# A nanobody against the Cas2 endoribonuclease

The surface this nanobody covers is a helix and a neighbouring strand of Cas2, a CRISPR-associated endoribonuclease from Actinomycetota. The helix presents acidic and hydrophobic side chains close together.

Target sequence: MDLLVAYDVATRDREGERRLAEVAAVCERYGVRVQYSVFECRLTATAAESLVVELEATILPSDDSVLIYRFPGDLRTSRQALGRRRGSGPAGPWIV

Starting nanobody: QVQLVESGGGLVQAGGSLRLSCAASGRDSSVSSMGWFRQAQGKEREFVATIRLSDDGAYYTNSVKGRFTISRDDATNTVYLQMNSLKPEDTAIYYCAARVLDPLEIRIGAEGYDYWGQGTQVTVSS

A model of the two together, with the target as the first chain:
Amino acid sequence: MDLLVAYDVATRDREGERRLAEVAAVCERYGVRVQYSVFECRLTATAAESLVVELEATILPSDDSVLIYRFPGDLRTSRQALGRRRGSGPAGPWIV
Amino acid sequence: QVQLVESGGGLVQAGGSLRLSCAASGRDSSVSSMGWFRQAQGKEREFVATIRLSDDGAYYTNSVKGRFTISRDDATNTVYLQMNSLKPEDTAIYYCAARVLDPLEIRIGAEGYDYWGQGTQVTVSS
């Protein structure tokens, strides 16, 4: 299944900075970073459950937010990219 | 349908230990994981620990890592939370919960759990 994971971790103190780093580390094991706090993932149902439980174990629900969007097909057919791409992704401009 | 019944709560001195049990009765073969949440007075319900039923993979919130251990006994359909080195801040109502993973609808946090127990009070005195 194709997922988009977007998070917003409160970084008001050192504990929040640590949680931000941990959320990012979890997401990096499951997907590709496409923005500072946004990951694209292609996972089996079992791996998606693992991602969810790891994020549950990491966030502080009173302070942090995680959104997970599931796509019915290949998420790349639902994505339009403009401007600079993050990471070491494909070269060249993206106009759809 | 699954019914969840917690037991093992009580009053304990700081530094002490308790073992919570969650007996599951009834049947839903689509349950994928079981876990524990807790709610202190005046706070939102928060995740404590979960165990994945397919491989016993265990996950913990950071504040309990190294102190709490989740396990299960498949023969008795029971999930346990061993709580060691208890602190006053662990005082809460502890709820057992079960998740049915729906590949069409992925939810995080308490909203992702389909069955809930009534809760058991844990009080840690200083």
């Amino acid at each position: 299944m194709d997922l988009l994971v977007a998070y917003d971790v409160a970084t008001r103190d050192r504990e929040g900075e640590r949680r931000l780093a941990e959320v990012a580390a979890v997401c990096e094991r499951y997907g590709v970073r496409v923005q500072y706090s946004v990951f694209e993932c292609r996972l089996t149902a079992t791996a998606a459950e693992s991602l969810v439980v790891e994020l549950e174990a990491t966030i502080l629900p009173s302070d942090d937010s995680v959104l997970i969007y599931r796509f019915p097909g290949d998420l790349r057919t639902s994505r339009q990219a403009l401007g600079r791409r993050r990471g070491s992704g494909p070269a060249g401009p993206w106009i759809v | 349908q699954v019914q969840l019944v917690e037991s093992g709560g009580g009053l304990v001195q700081a530094g002490g230990s308790l073992r919570l049990s969650c007996a599951a009765s009834g049947r839903d073969s689509s349950v994928s994981s079981m876990g524990w949440f807790r709610q202190a007075q005046g706070k939102e319900r928060e995740f404590v620990a979960t165990i994945r039923l397919s491989d016993d993979g265990a996950y913990y919130t950071n504040s309990v890592k190294g102190r709490f251990t989740i396990s299960r006994d498949d023969a008795t359909n029971t999930v346990y939370l061993q709580m060691n080195s208890l602190k006053p801040e662990d005082t809460a109502i502890y709820y057992c919960a079960a998740r049915v993973l729906d590949p069409l609808e992925i939810r995080i946090g308490a909203e992702g759990y389909d069955y809930w127990g009534q809760g058991t009070q844990v009080t840690v005195s200083s």

Residues are numbered sequentially along each chain, not by an antibody scheme. All structures and binding effects here are computed, and none is measured in a laboratory.

At the start, the binder's CDR1 hydrogen-bonds to target Glu49, while CDR2 and framework Phe47 lie along the helix from Ser50 to Ala57. CDR3 surrounds target Glu56 and reaches Val66 and Arg70 on the strand. Each step is compared with the baseline, the best design up to that point.

## Step 1: G109S

G109S, in CDR3, is predicted to weaken binding. The backbone of binder Gly109 hydrogen-bonds to target Glu56, but with serine the complex cannot be placed reliably. Glycine may allow a backbone shape or close approach that a side chain hinders. Gly109 stays.

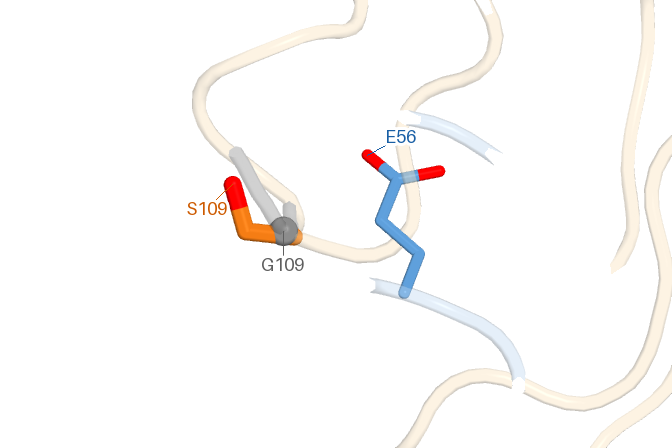
G109S beside target Glu56, with the old side chain in gray, the new one in orange and target residues in blue. Throughout, dashed lines are the polar contacts of just the one model drawn; only those that persist from model to model count as bonds in the text.

## Step 2: P103G

With P103G, in CDR3, predicted affinity is essentially unchanged. Glycine keeps proline's backbone hydrogen bond to target Arg70, and binder Ile106 gains contact with target Ile68. The proline ring seems dispensable for this backbone interaction, but the baseline keeps it.

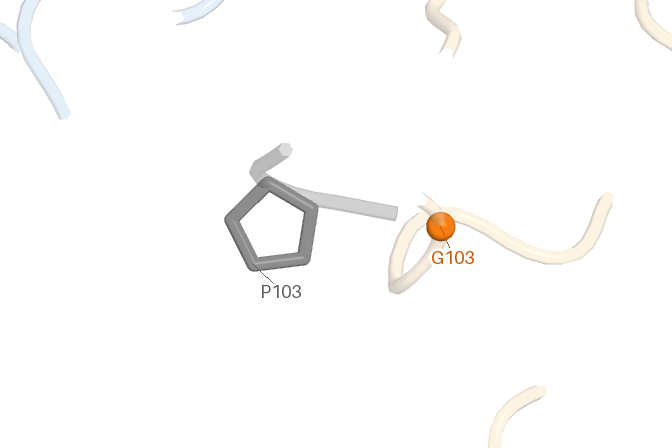
P103G, with no target residue near enough to be drawn.

## Step 3: S32K, S33H and Y113K

Together, S32K and S33H in CDR1 and Y113K in CDR3 lower predicted affinity. The binder's serines hydrogen-bond to target Glu49 and its tyrosine to Glu56, whereas the variant has no dependable pose. Lysines might seem natural partners for glutamates, but charge does not guarantee a fit. No single edit can be blamed, and none is kept.

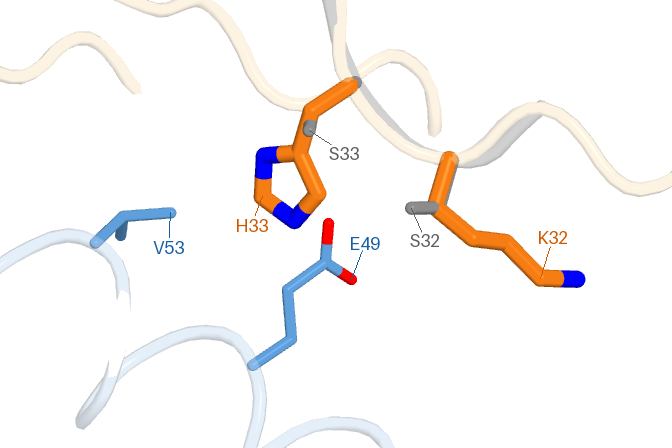
S32K and S33H near target Glu49 and Val53.

## Step 4: R52L

R52L, in CDR2, is predicted to strengthen binding. Binder Arg52 hydrogen-bonds to target Ser50, while leucine rests against Glu49 and Ser50. Binder Arg99 gains a salt bridge to Glu49, and Ile108 loses contact with target Leu55. A compact, nonpolar side chain probably suits this helix face better than a long, charged one. Leu52 enters the baseline.

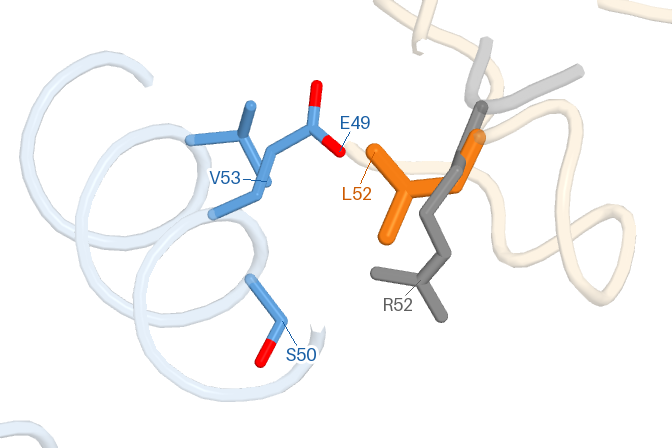
R52L with target Glu49, Ser50 and Val53.

## Step 5: S32N

Predicted affinity is lower with S32N. Binder Ser32 hydrogen-bonds to target Glu49, and asparagine touches that residue without forming the bond. In this setting the lost bond is a plausible cost, and the baseline is unchanged.

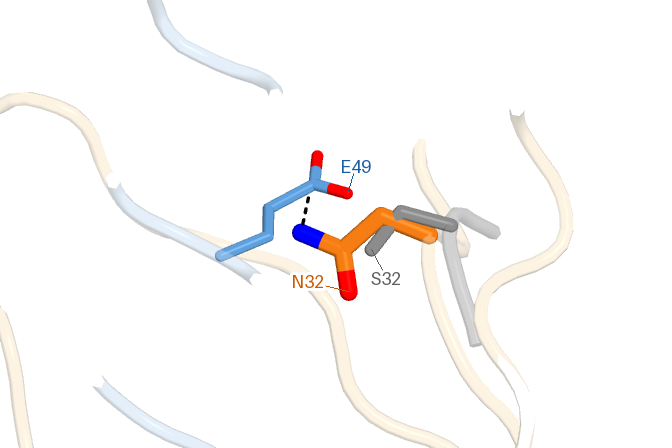
S32N next to target Glu49.

## Step 6: S32N, S33D and E105V

Combining S32N and S33D in CDR1 with E105V in CDR3 raises predicted affinity. Both CDR1 hydrogen bonds to target Glu49 disappear: Asn32 leans on Glu49, and Asp33 on Val53. Val105 meets target Tyr69, where the binder's glutamate has no steady partner.

Elsewhere, binder Ser54 now hydrogen-bonds to Glu49. Binder Arg99 and Leu101 gain contact with target Val52, giving up the Glu49 salt bridge and the Ala45 contact, respectively. The benefit may come from this broader hydrophobic contact, though the step cannot apportion credit. All three edits are carried forward.

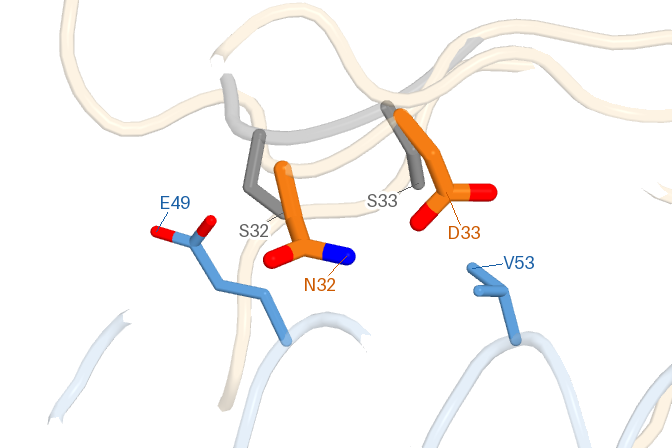
S32N and S33D with target Glu49 and Val53.

## Step 7: R99K, I106Y and I108Y

The CDR3 edits R99K, I106Y and I108Y are predicted to weaken binding greatly. In the baseline, binder Arg99 forms a salt bridge with target Glu56. Ile106 touches target Val52, Ile68 and Arg70, while Ile108 nestles among Val52, Leu55, Glu56, Ile59 and Val66. Their backbones also pair with target Ile68 and Val66, like an added strand.

No reliable pose remains. Tyrosines may be too bulky between helix and strand, although the lysine could contribute too. The set is dropped.

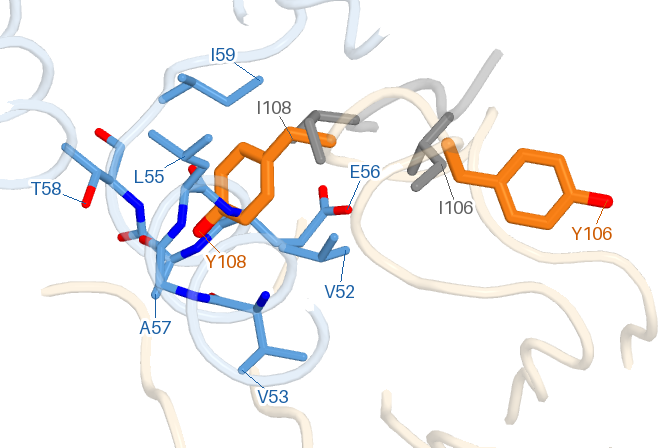
I106Y and I108Y along the target from Val52 to Ile59.

## Step 8: L52R, L104Y and I108L

Predicted affinity falls sharply with L52R in CDR2 plus L104Y and I108L in CDR3. Binder Leu52 by now lies against target Glu49 and Val53, Leu104 pairs its backbone with Arg70, and Ile108 fills the hydrophobic site. The variant's placement is too uncertain to show which is disrupted. Reversing the earlier gain at position 52 is one suspect, and the baseline stands.

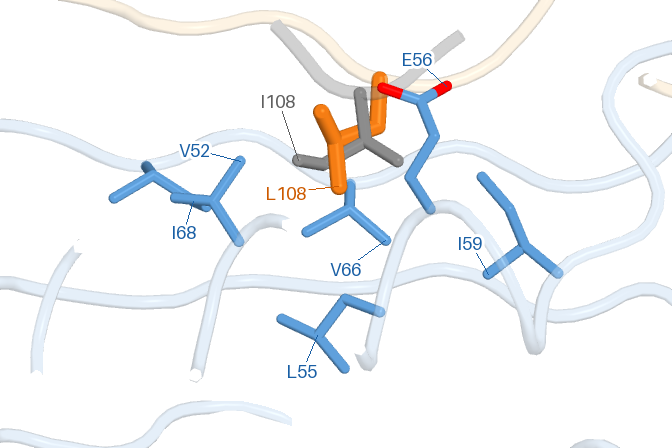
I108L among target Val52, Leu55, Glu56, Ile59, Val66 and Ile68.

## Step 9: Y113W

Y113W lowers predicted affinity. Binder Tyr113 only grazes target Glu56 in this baseline, and tryptophan forms a hydrogen bond to it. However, binder Asn32, Asp33 and Tyr59 lose their contacts with target Glu49, Val53 and Glu54, respectively. The larger ring may gain its bond by unsettling the rest of the interface. Tyrosine remains.

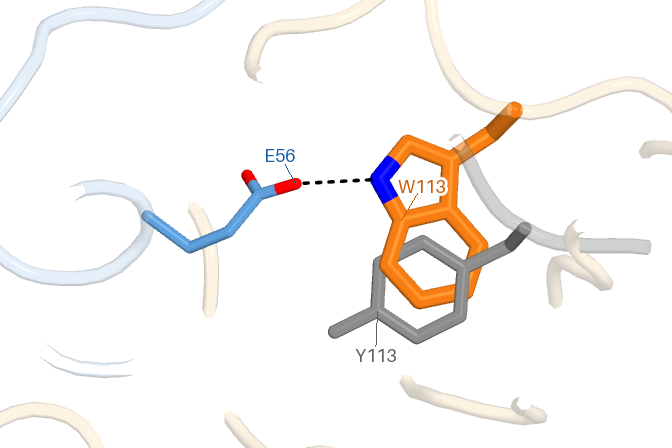
Y113W beside target Glu56.

## Step 10: A110P

With A110P, in CDR3, predicted affinity is higher. Binder Ala110 just brushes target Glu56, whereas proline sits against Pro61 in the loop following the helix. Its ring adds nonpolar contact and may also stiffen CDR3 in a useful shape. Pro110 joins the baseline.

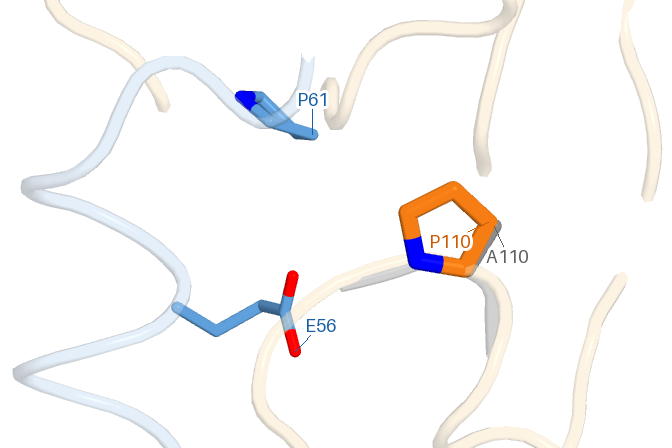
A110P with target Glu56 and Pro61.

## Step 11: V105L

V105L is predicted to weaken binding severely. Binder Val105 lies against target Tyr69, and with leucine the complex has no well-defined arrangement. Both residues are hydrophobic, so shape probably matters: valine is shorter, and its branching near the backbone favors an extended strand. Val105 is retained.

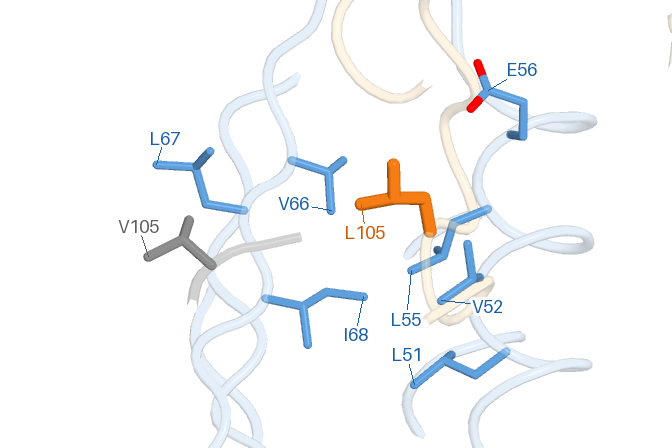
V105L shown with target Leu51, Val52, Leu55, Glu56 and Val66 to Ile68.

## Step 12: I108E

Predicted affinity is much lower with I108E. Binder Ile108 occupies the site lined by target Val52, Leu55, Ile59 and Val66, and glutamate leaves no trustworthy pose. A likely reason is the cost of burying a negative charge among nonpolar groups, right beside target Glu56. The edit is discarded.

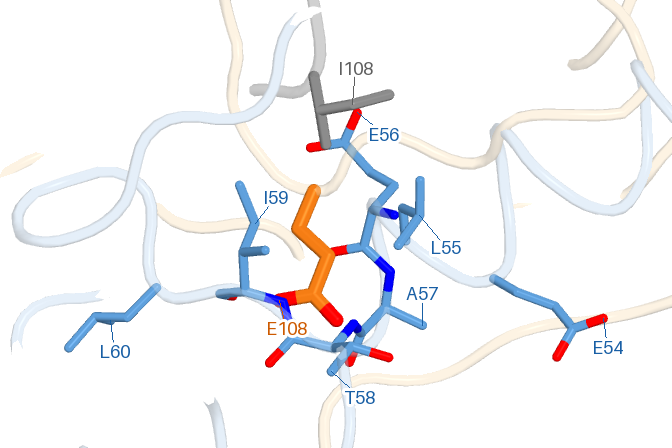
I108E beside the target from Glu54 to Leu60.

## Step 13: N32S

Returning to serine with N32S brings a large drop in predicted affinity. Either binder residue touches target Glu49, so the contacts do not explain the loss. Serine does not regain its original hydrogen bond, however. Comparison with step 5 suggests that the preference here depends on the rest of the binder. Asn32 stays.

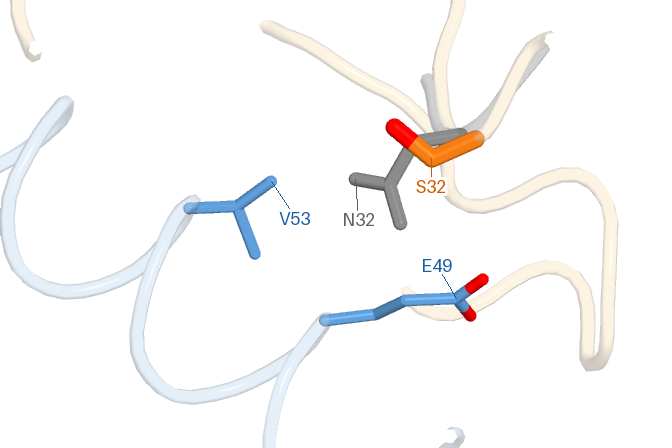
N32S near target Glu49 and Val53.

## Step 14: L104K

L104K leaves predicted affinity about where it is. Like leucine, binder Lys104 hydrogen-bonds to target Arg70 from backbone to backbone. That interaction needs no particular side chain, which may explain the tolerance for a charge. The baseline keeps leucine.

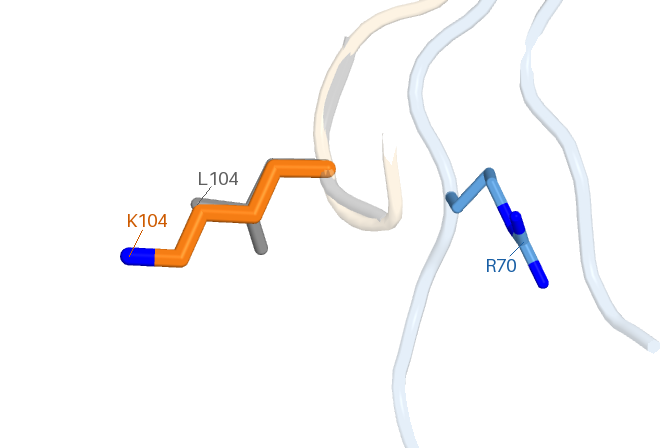
L104K beside target Arg70.

## Step 15: L52R

On its own, L52R is predicted to weaken binding greatly. Binder Leu52 covers target Glu49 and Val53, and with arginine the binder can no longer be positioned with confidence. The starting design accommodates arginine, but the remodelled interface apparently does not. This edit alone could account for step 8, and Leu52 is kept.

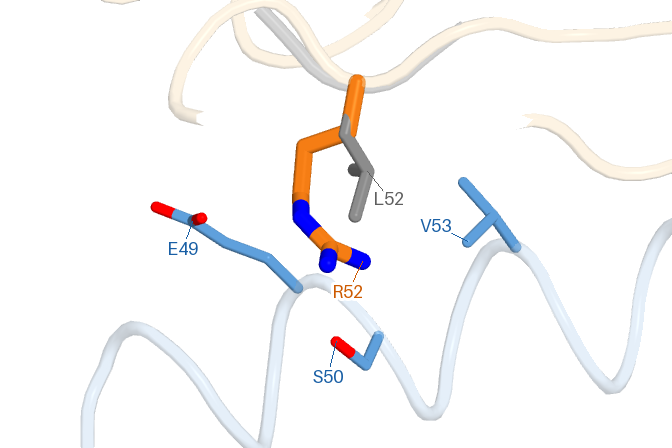
L52R with target Glu49, Ser50 and Val53.

## Step 16: D33S

D33S reduces predicted affinity by a wide margin. Binder Asp33 touches target Val53, while serine hydrogen-bonds to Glu49 and the pose shifts. Binder Asn32 also bonds to Glu49 and Arg99 touches it, but Ser54 loses its bond there. Binder Leu52 slides from target Val53 to Ser50, and framework Glu44 leaves target Ser62.

CDR1 bonding to Glu49 seems to draw the binder into a less favorable position. Aspartate, which carries the same charge as Glu49, may discourage that arrangement, and it remains in the baseline.

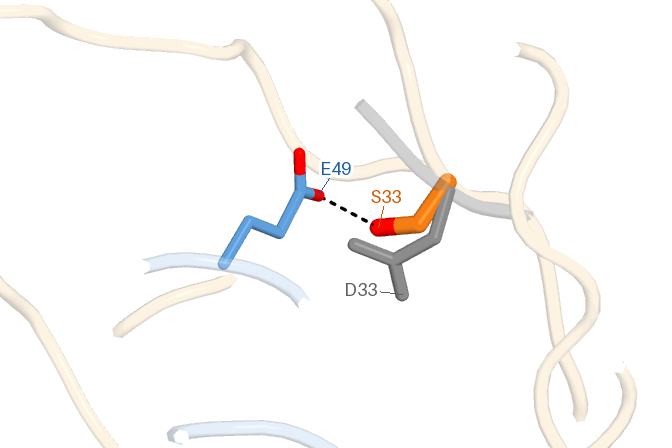
D33S next to target Glu49.

## Step 17: N32F

Predicted affinity is lower with N32F. Phenylalanine keeps asparagine's contact with target Glu49 and also reaches Val52, but binder Arg99 and Leu101 both lose touch with Val52. The ring appears to displace existing contacts as it makes its own. The edit is not kept.

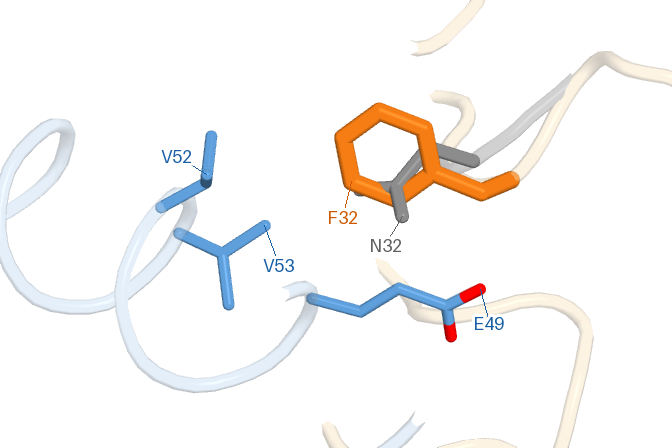
N32F with target Glu49, Val52 and Val53.

## Step 18: D102T, L104Y and R107K

As a group, the CDR3 edits D102T, L104Y and R107K are predicted to weaken binding. Binder Asp102 has a backbone hydrogen bond to target Arg70, which threonine hardly reaches. Tyr104 preserves the backbone pairing with Arg70, and Lys107 touches target Leu67 as arginine does. The lost bond is a plausible cause, but no variant isolates it. The baseline holds.

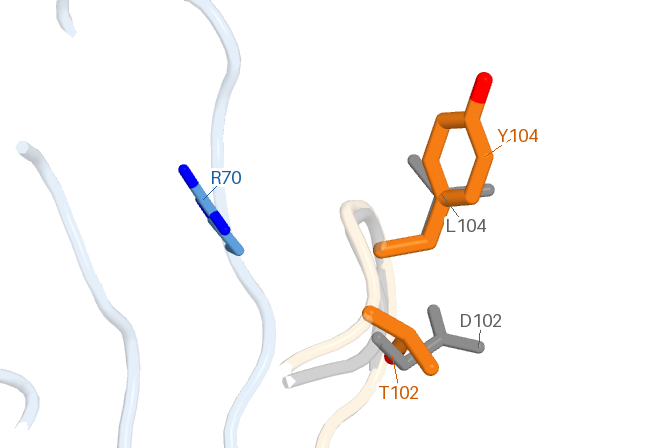
D102T and L104Y around target Arg70.

## Step 19: V105E

With V105E, predicted affinity drops steeply. Restoring the binder's original glutamate removes the valine that rests on target Tyr69, and no convincing pose results. As with leucine, the longer side chain may fit poorly, here with a charge added. Steps 13, 16 and 19 show that undoing any one edit from step 6 is predicted to be costly in this baseline. Valine stays.

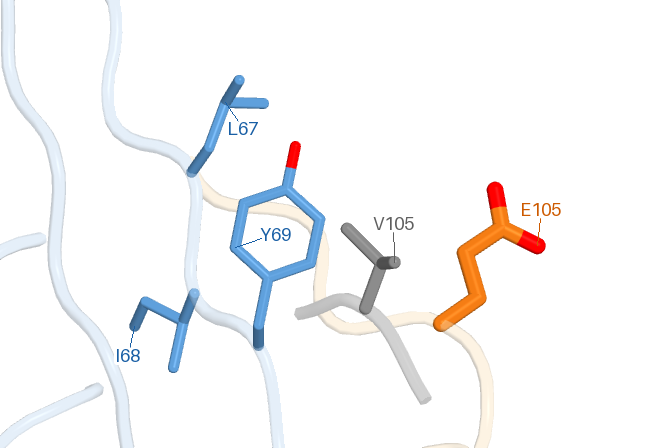
V105E near target Leu67, Ile68 and Tyr69.

## The resulting design

The best design overall comes from step 10 and carries S32N, S33D, R52L, E105V and A110P. Its predicted affinity is far higher than that of the starting nanobody, and its interface is modelled with confidence.

Final nanobody: QVQLVESGGGLVQAGGSLRLSCAASGRDSSVNDMGWFRQAQGKEREFVATILLSDDGAYYTNSVKGRFTISRDDATNTVYLQMNSLKPEDTAIYYCAARVLDPLVIRIGPEGYDYWGQGTQVTVSS

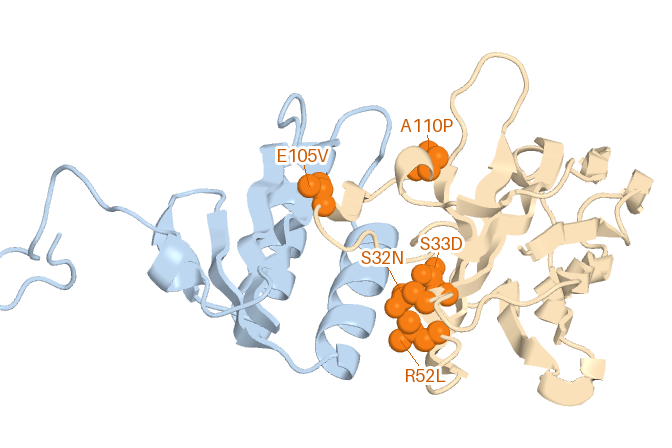
The whole complex, with the target in pale blue, the binder in pale orange and side chains that differ from the start as orange spheres.

## What this target wants from a binder

The predictions favor a CDR3 that pairs its backbone with the target strand from Val66 to Arg70 and presents well-fitted hydrophobic side chains. Binder Val105 meets target Tyr69, while Ile106 and Ile108 lie between strand and helix. Gly109 and Arg99 engage target Glu56, and Pro110 reaches target Pro61. Binder positions 103 and 104, which bond through the backbone, tolerate glycine and lysine, respectively.

Along the helix, the predictions favor nonpolar Leu52 in the binder, with Asn32 and Asp33 kept together in the company of Val105. This arrangement covers target Val52 and Val53 and leaves binder Ser54 to hydrogen-bond with Glu49.

In the binder, the predictions argue against arginine at 52, leucine or glutamate at 105, a negative charge at 108, serine at 109, and larger rings at 32 or 113. They also discourage chasing a single hydrogen bond to target Glu49 or Glu56 when it costs contacts across the rest of the helix.